The target is a DUF3293 domain-containing protein from Motilimonas, possibly represented here by a single domain. Its binding site combines the N-terminal helix with two largely loop segments further along the chain, and the starting design is a helical minibinder of 76 residues. All structures and outcomes below are model predictions; none comes from experiment.

Target sequence: MSKLQHSLWLAYQQTYFQWCQSKLHAPRFVIVTAYNPKGIVQPRYANRLAHQRLLRYLRIHRKMFSCLSGMSADGSYTELSVAVACSVREGKYIGWQFKQNAIYWIKDDQLFLESVLMGSGLAHLGLFSARCLAN

Starting binder sequence: SKSSSSTKMFLLQFQLQQFFADTNPKAFKKIRKASKSEIPLSKKTLRELRKLVEKSSDANSKRGKTLKRLFKKVLK

Predicted starting complex, target first:
């Protein structure tokens, strides 16, 4: 893992979430973004286009999903994301297609961070609900 | 402590890229290149970027305030 990848891995462990739509009512789901492929920062317009491509992919493949934001604790960084009712394996495949370093997955409110492009990596981050910000 | 120091520089460069991505393409591209190559920006360059942030109309935004705090930690 490069120094950049290590710093990203640590930063990903500090993410909070805020639902943009009605929350997804599933005991297991994955959170994926299309923002900043490989952790390389993009202009807002490019990230918004990538997000629309992710939504199109999910609709074409008939996935059940709801939109939410991933964000830093102080709110200084936000990224549009999607909660998808699918397996971890399917979530990792979607993350790989959109060149994402990692994804989140939730099982019975337990939040995990799983590497996609950074070799093996799994971190248990506690309760997803404890990381959800009120609207 | 090593991860804390590397994390602060990473966060500073990340927030600077976000700050300039839509408003100063030259600064944005310079910072992004440094991040991709993992060659840190010099203190001189960081001080120049801090001045650009301070002169921006977004200096007092959430990101602008976060940047002021990060510059203080990195340039001390």
């Amino acid at each position: 893992m490069s120094k950049l990848q290590h710093s990203l891995w640590l930063a990903y462990q500090q993410t909070y979430f805020q639902w943009c739509q009605s929350k997804l009512h599933a005991p297991r789901f994955v959170i994926v973004t299309a923002y900043n492929p490989k952790g390389i920062v993009q202009p807002r317009y490019a990230n918004r286009l990538a997000h629309q491509r992710l939504l199109r992919y999910l609709r074409i493949h008939r996935k059940m999903f709801s939109c939410l934001s991933g964000m830093s604790a102080d709110g200084s960084y936000t990224e549009l994301s999607v909660a998808v009712a699918c397996s971890v394996r399917e979530g990792k495949y979607i993350g790989w297609q959109f060149k994402q370093n990692a994804i989140y997955w939730i099982k019975d409110d337990q939040l995990f961070l799983e590497s996609v492009l950074m070799g093996s990596g799994l971190a248990h981050l506690g309760l997803f609900s404890a990381r959800c910000l009120a609207n | 402590s090593k991860s804390s120091s590397s994390t602060k520089m990473f966060l500073l460069q990340f927030q600077l890229q976000q700050f300039f991505a839509d408003t100063n393409p030259k600064a944005f591209k310079k910072i992004r290149k440094a991040s991709k190559s993992e060659i840190p920006l010099s203190k001189k360059t960081l001080r120049e970027l801090r001045k650009l942030v301070e002169k921006s109309s977004d200096a007092n935004s959430k990101r602008g305030k976060t940047l002021k705090r990060l510059f203080k930690k990195v340039l001390k």

On the target, the site comprises Ser2 to Ala11, a segment from Asn36 to Tyr45 that includes the nonpolar Ile40 and Val41, and the loop from Asp74 to Tyr77. Each step alters the binder and is compared with the parent sequence, the best design up to that point.

The modeled complex suggests that Q18W, K36M and E38F together greatly loosen binding. In the parent, Gln18 of helix 1 rests on target Tyr77, Lys36 of helix 2 on target Ile40, and the loop residue Glu38 lies against target Lys3 and Leu4, hydrogen-bonding to Ser2 and the Leu4 backbone. Phenylalanine cannot supply those bonds, but the variant has no reliable placement, so the cause is uncertain.

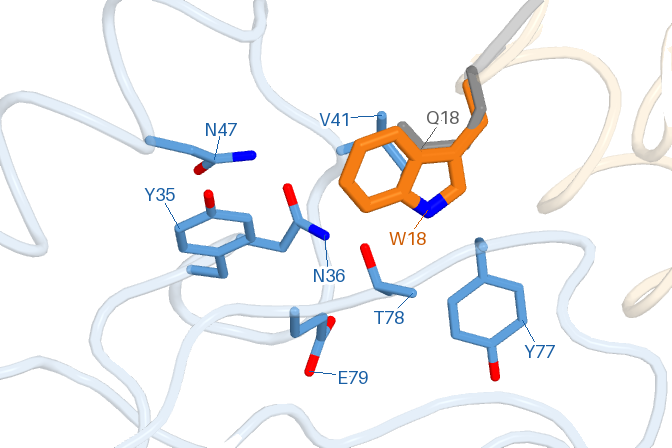
Q18W near target Val41 and Tyr77, with the old side chain gray, the new one orange and target residues blue. Throughout, dashed lines are the polar contacts of just the one model drawn; a bond that most other predictions lack is treated as absent in the text.

By the model's reckoning, the F28H, E38W, K62R variant is a far weaker binder than the parent. Phe28 of helix 2 ordinarily covers target Val41, Gln42 and Pro43, and Lys62 of helix 4 touches target Gly75. No dependable complex emerges. Histidine offers less nonpolar surface and tryptophan lacks the carboxylate of Glu38, either of which could matter.

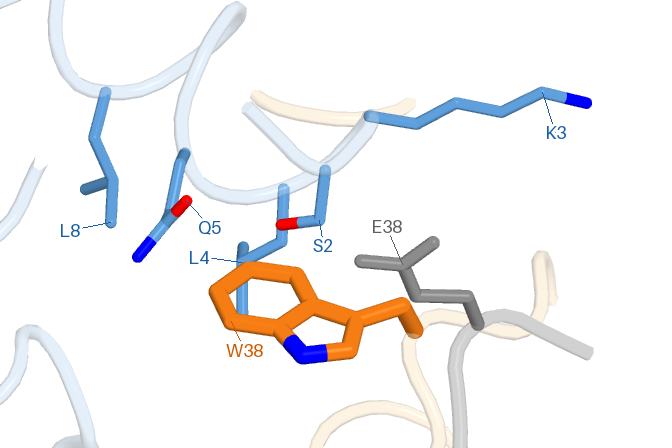
E38W, overlaid on the parent's pose, beside target Ser2, Lys3 and Leu4.

In silico, F14L, E38G and T66I should lower affinity sharply. Phe14 of helix 1 had contacted target Val41 and Tyr77, and Thr66 of helix 4 had hydrogen-bonded to target Asp74. The variant's position is unresolved, but removing both the Thr66 hydroxyl and the Glu38 side chain plausibly costs polar attachments at separate parts of the site.

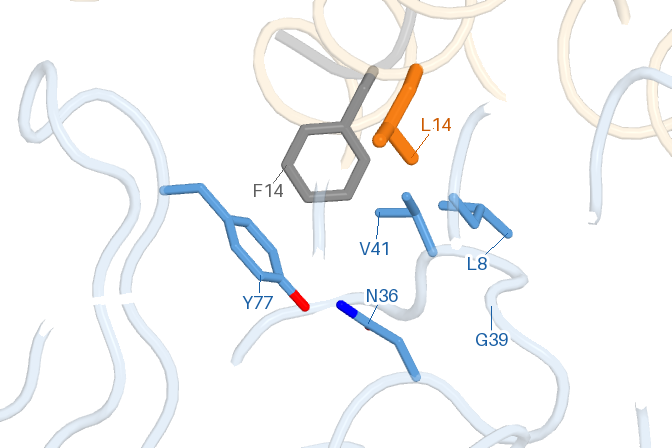
F14L among target Leu8, Val41 and Tyr77.

The substitutions Q15Y, E38P and R69N are predicted to reduce affinity greatly. In helix 1, Tyr15 trades a hydrogen bond to target Ser76 for packing on Ser76 and Tyr77. Pro38 makes no lasting contact, and Asn69 in helix 4, short and neutral, forfeits the salt bridge to target Asp74. Binder Phe28 and Arg32 also lose contacts, so the added ring apparently cannot compensate.

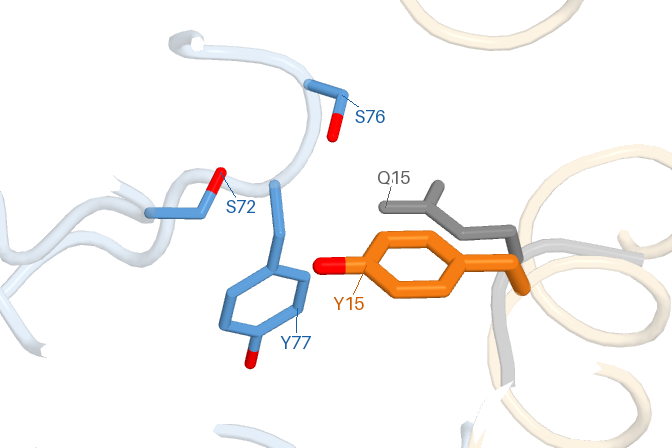
Q15Y beside target Ser76 and Tyr77.

Once S3Q, F14Y and E38L are made, the binder is expected to grip the target far more loosely. Binder Ser3, early in helix 1, had no persistent contact to lose. Tyr14 adds a hydroxyl near target Val41, and Leu38 cannot hydrogen-bond through its side chain. Without a trustworthy complex, these effects cannot be separated.

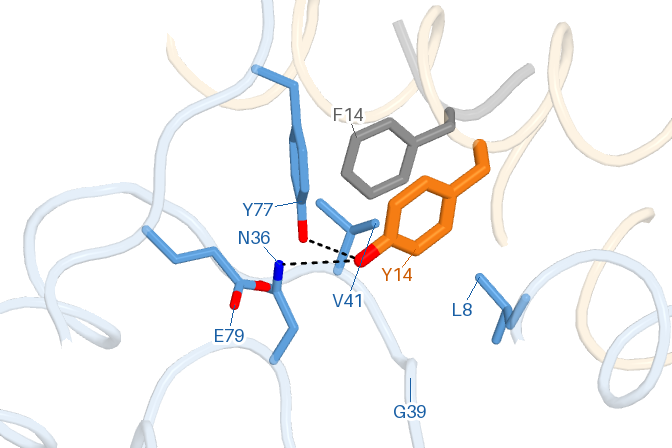
F14Y among target Leu8, Asn36, Val41 and Tyr77.

The modeled complex suggests that K36E with R69H loosens binding, plainly though less severely. Glu36 only grazes target Ile40, where the lysine's hydrocarbon stem had packed, and His69 no longer engages target Asp74. Arg32 in helix 2 also loses its hydrogen bond to the target Val41 backbone. A carboxylate probably suits isoleucine poorly, and histidine lacks arginine's reach and dependable charge.

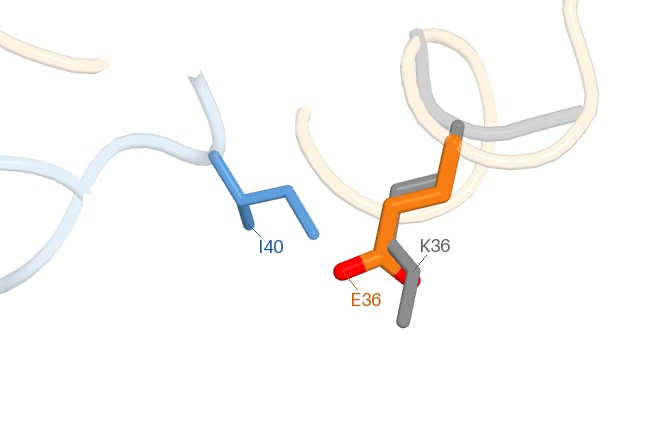
K36E next to target Ile40.

By the model's reckoning, D22R, S35V and R69N give a much weaker binder. The loop residue Asp22 had hydrogen-bonded to the backbone of target Arg44, while Ser35 in helix 2 only brushed target Leu4. The variant is not placed with confidence, but Arg22 would bring like charges together, and Asn69 again cannot form a salt bridge.

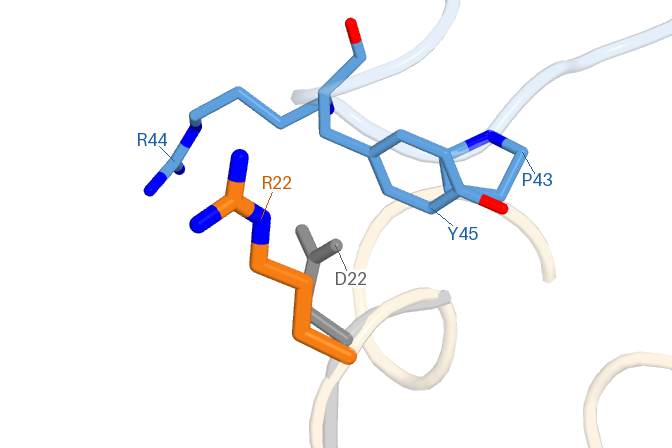
D22R, overlaid on the parent's pose, near target Pro43, Arg44 and Tyr45.

In silico, Q17L, E38K and R69F should lower affinity steeply. Gln17 of helix 1 lies against target Val41, a reasonable partner for leucine. However, Lys38 reverses a charge beside target Lys3, and Phe69 removes the one that pairs with target Asp74. These are only likely liabilities, since no convincing arrangement is found.

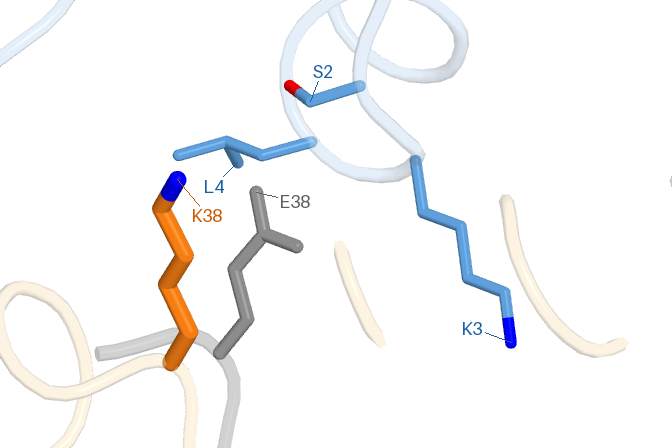
E38K beside target Ser2, Lys3 and Leu4.

The combination of F10Y, Q15R and E38Q is predicted to be roughly neutral for affinity. In helix 1, Tyr10 keeps target Leu4 and Ser7 while exchanging Leu8 for Lys3, and Arg15 preserves the hydrogen bond to target Ser76. Gln38 loses the original hydrogen bonds but gains one to the target Lys3 backbone and still rests on Leu4. Glutamate's length and polarity may therefore matter more than its charge. Small gains and losses elsewhere seem to balance, and the parent is retained.

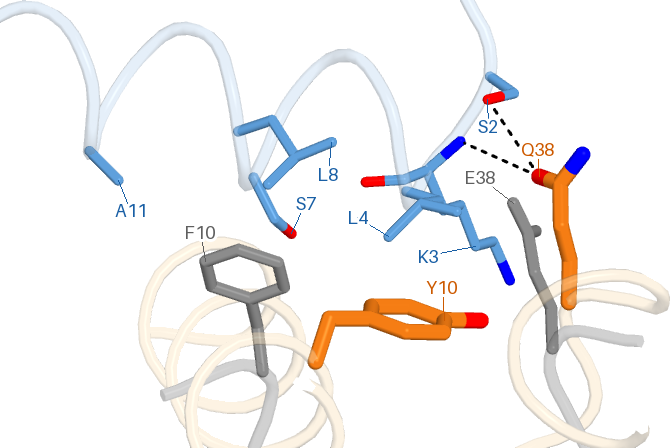
F10Y and E38Q along target Ser2, Lys3, Leu4, Ser7 and Leu8.

Once S6T, D22E and R63E are made, the modeled binder grips the target much more loosely. Position 6 in helix 1 remains marginal, and Glu22 adds a salt bridge to target Arg44 and a hydrogen bond to the Tyr45 backbone. Yet Glu63 in helix 4 gives up arginine's bond to the target Ser76 backbone, and binder Phe10 leaves target Leu4 and Leu8. A new salt bridge evidently need not improve the whole interface.

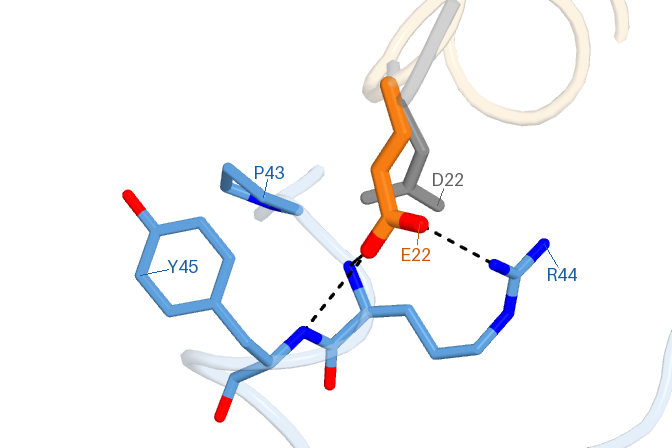
D22E with target Pro43, Arg44 and Tyr45.

The model suggests that F10I, Q17F and E38Y greatly loosen binding. Ile10 removes the ring that lay along the target's N-terminal helix, Phe17 adds bulk by target Val41, and Tyr38 puts a rigid ring in place of a flexible acid. No credible complex is available to show which matters.

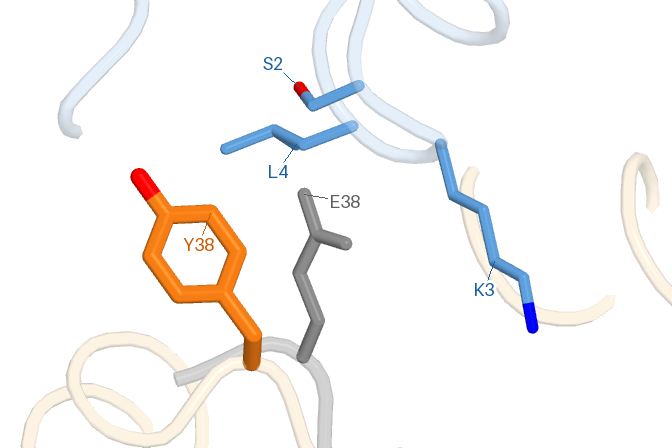
E38Y, overlaid on the parent's pose, beside target Ser2, Lys3 and Leu4.

By the model's reckoning, the T7M, R63Y variant is a far weaker binder. In helix 1, Met7 packs against target Ser7, Leu10 and Ala11, which threonine at most brushed, and Tyr63 keeps a hydrogen bond to the target Ser76 backbone. Binder Phe28 loses target Gln42 and Arg32 loses its bond to target Val41, but the contacts do not readily explain so large a decline.

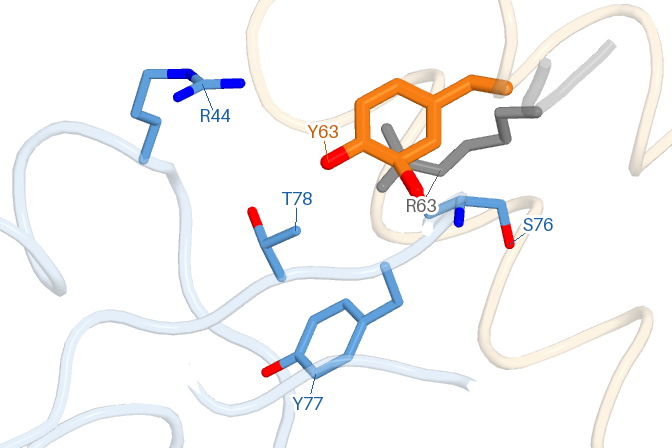
R63Y near target Arg44, Ser76 and Tyr77.

In silico, Q17V, Q18F and F28L should lower affinity substantially. All alter residues facing target Val41 or Tyr77, and the resulting placement is unreliable. Valine is a poorer helix former than glutamine, phenylalanine may crowd Tyr77, and leucine offers less surface than the ring it replaces.

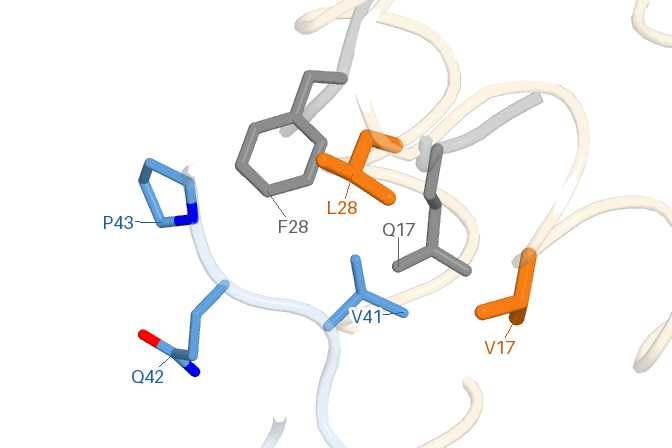
F28L and Q17V around target Val41, Gln42 and Pro43.

The substitutions F14L, Q18N and K36L are predicted to enhance affinity, and this variant becomes the parent sequence. Leu14 packs against target Leu4 and Leu8 instead of Val41 and Tyr77, Asn18 keeps target Tyr77, and Leu36 gives target Ile40 an uncharged, nonpolar partner. Helix 1 appears to resettle, with binder Phe10 moving to target Lys3 and Thr7 and Leu11 meeting target Ser7. F14L also featured in the third step, which suggests that its companions caused that decline.

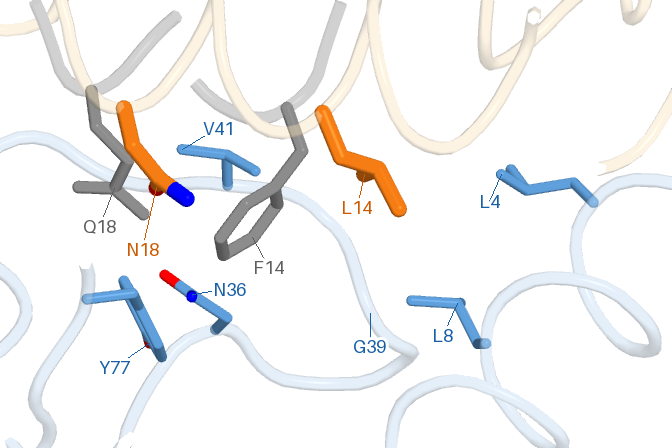
F14L and Q18N among target Leu4, Leu8, Val41 and Tyr77.

Once S6I and R32Q are made, the binder is expected to grip the target more tightly, and both are carried forward. Ile6, like serine, only skims target Lys3, and Gln32 keeps arginine's hydrogen bond to the target Val41 backbone. That bond evidently needs no positive charge, but the unchanged contacts leave the gain unexplained.

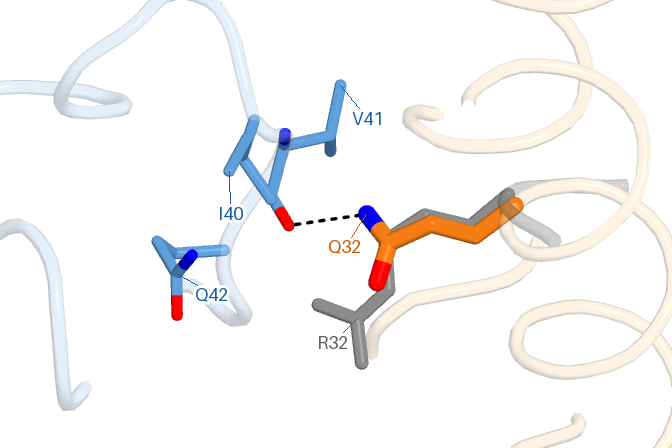
R32Q beside target Ile40, Val41 and Gln42.

The model suggests that L11Q with Q15G loosens binding considerably. Leu11 had rested on target Ser7, and Gln15 had hydrogen-bonded to target Ser76. The variant finds no well-defined position; glycine removes that bonding side chain and may destabilize helix 1, while Gln11 makes its contact face less hydrophobic.

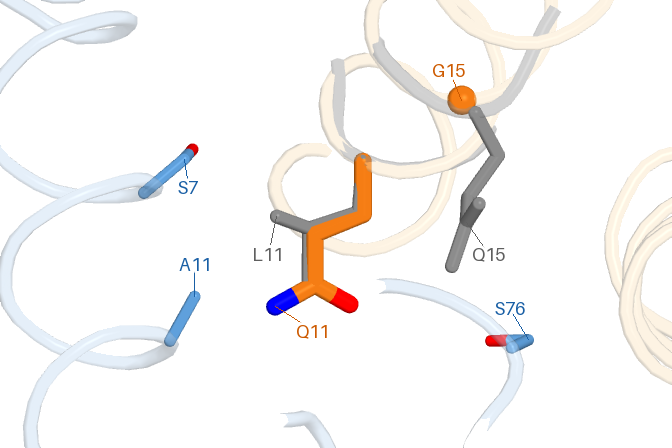
L11Q and Q15G, overlaid on the parent's pose, near target Ser7, Ala11 and Ser76.

By the model's reckoning, L11H, E38S and K62R make a much weaker binder. Arg62 still meets target Gly75, but His11 scarcely reaches target Ser7, and Ser38 loses hold of the target's N-terminus. Binder Thr7 and Gln15 lose contacts too. Serine is polar but probably too short to stand in for glutamate.

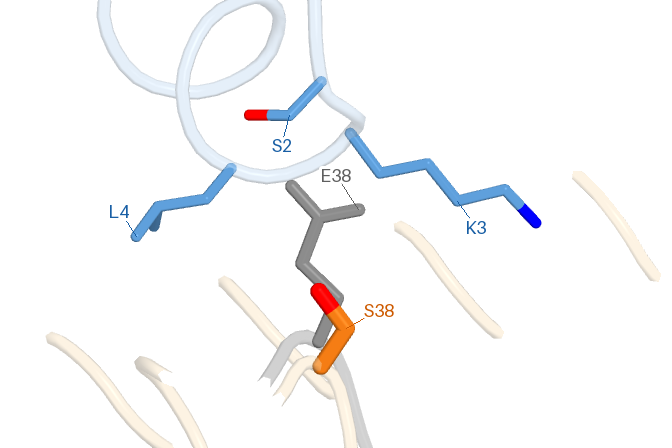
E38S beside target Ser2, Lys3 and Leu4.

In silico, T7V, M9S and S35T should raise affinity, and all are kept. Val7 adds target Leu10 to its contact with Ser7, and Thr35 now packs on target Leu4, each presumably through an extra methyl group. Position 9 in helix 1 stays out of contact. Binder Phe10 regains target Leu4, while Glu38 stops packing on Lys3 but keeps its hydrogen bonds.

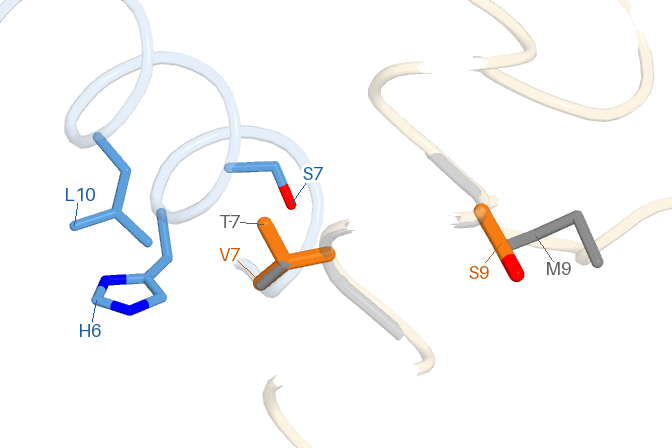
T7V and M9S near target His6, Ser7 and Leu10.

This last variant is the best overall. It carries S6I, T7V, M9S, F14L, Q18N, R32Q, S35T and K36L, and is predicted to bind far better than the starting design, with a confidently modeled interface.

Final binder sequence: SKSSSIVKSFLLQLQLQNFFADTNPKAFKKIQKATLSEIPLSKKTLRELRKLVEKSSDANSKRGKTLKRLFKKVLK

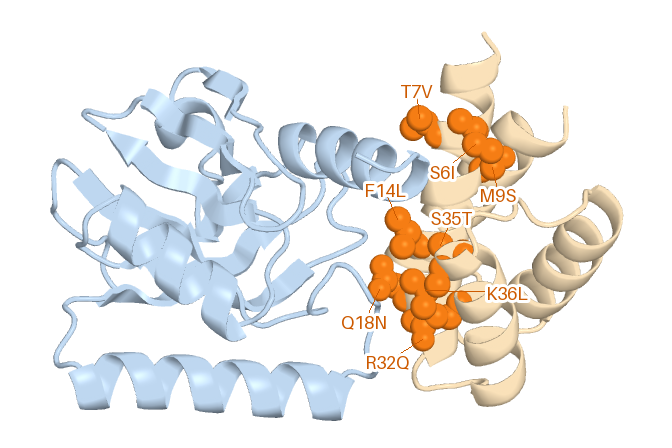
The final complex, with the target pale blue, the binder pale orange and side chains that differ from the start as orange spheres.

Because the substitutions came in groups, preferences at single positions remain inferences. The predictions favor modest, largely nonpolar side chains against the target's hydrophobic residues: Val7, Phe10, Leu11, Leu14 and Thr35 along its N-terminal helix, Leu36 on its Ile40, and Phe28, alongside Gln17, on its Val41. A compact Asn18 suffices against target Tyr77.

Around this packing, the predictions favor Glu38, or possibly glutamine, at the target's N-terminus, Gln32 and Asp22 on the backbones of target Val41 and Arg44, hydrogen-bond donors at binder positions 15 and 63 for target Ser76, and Thr66 and Arg69 for target Asp74. They argue against short, nonpolar, aromatic or basic replacements for Glu38, loss of Arg69, polar residues at position 11, and large rings at positions 17 and 18.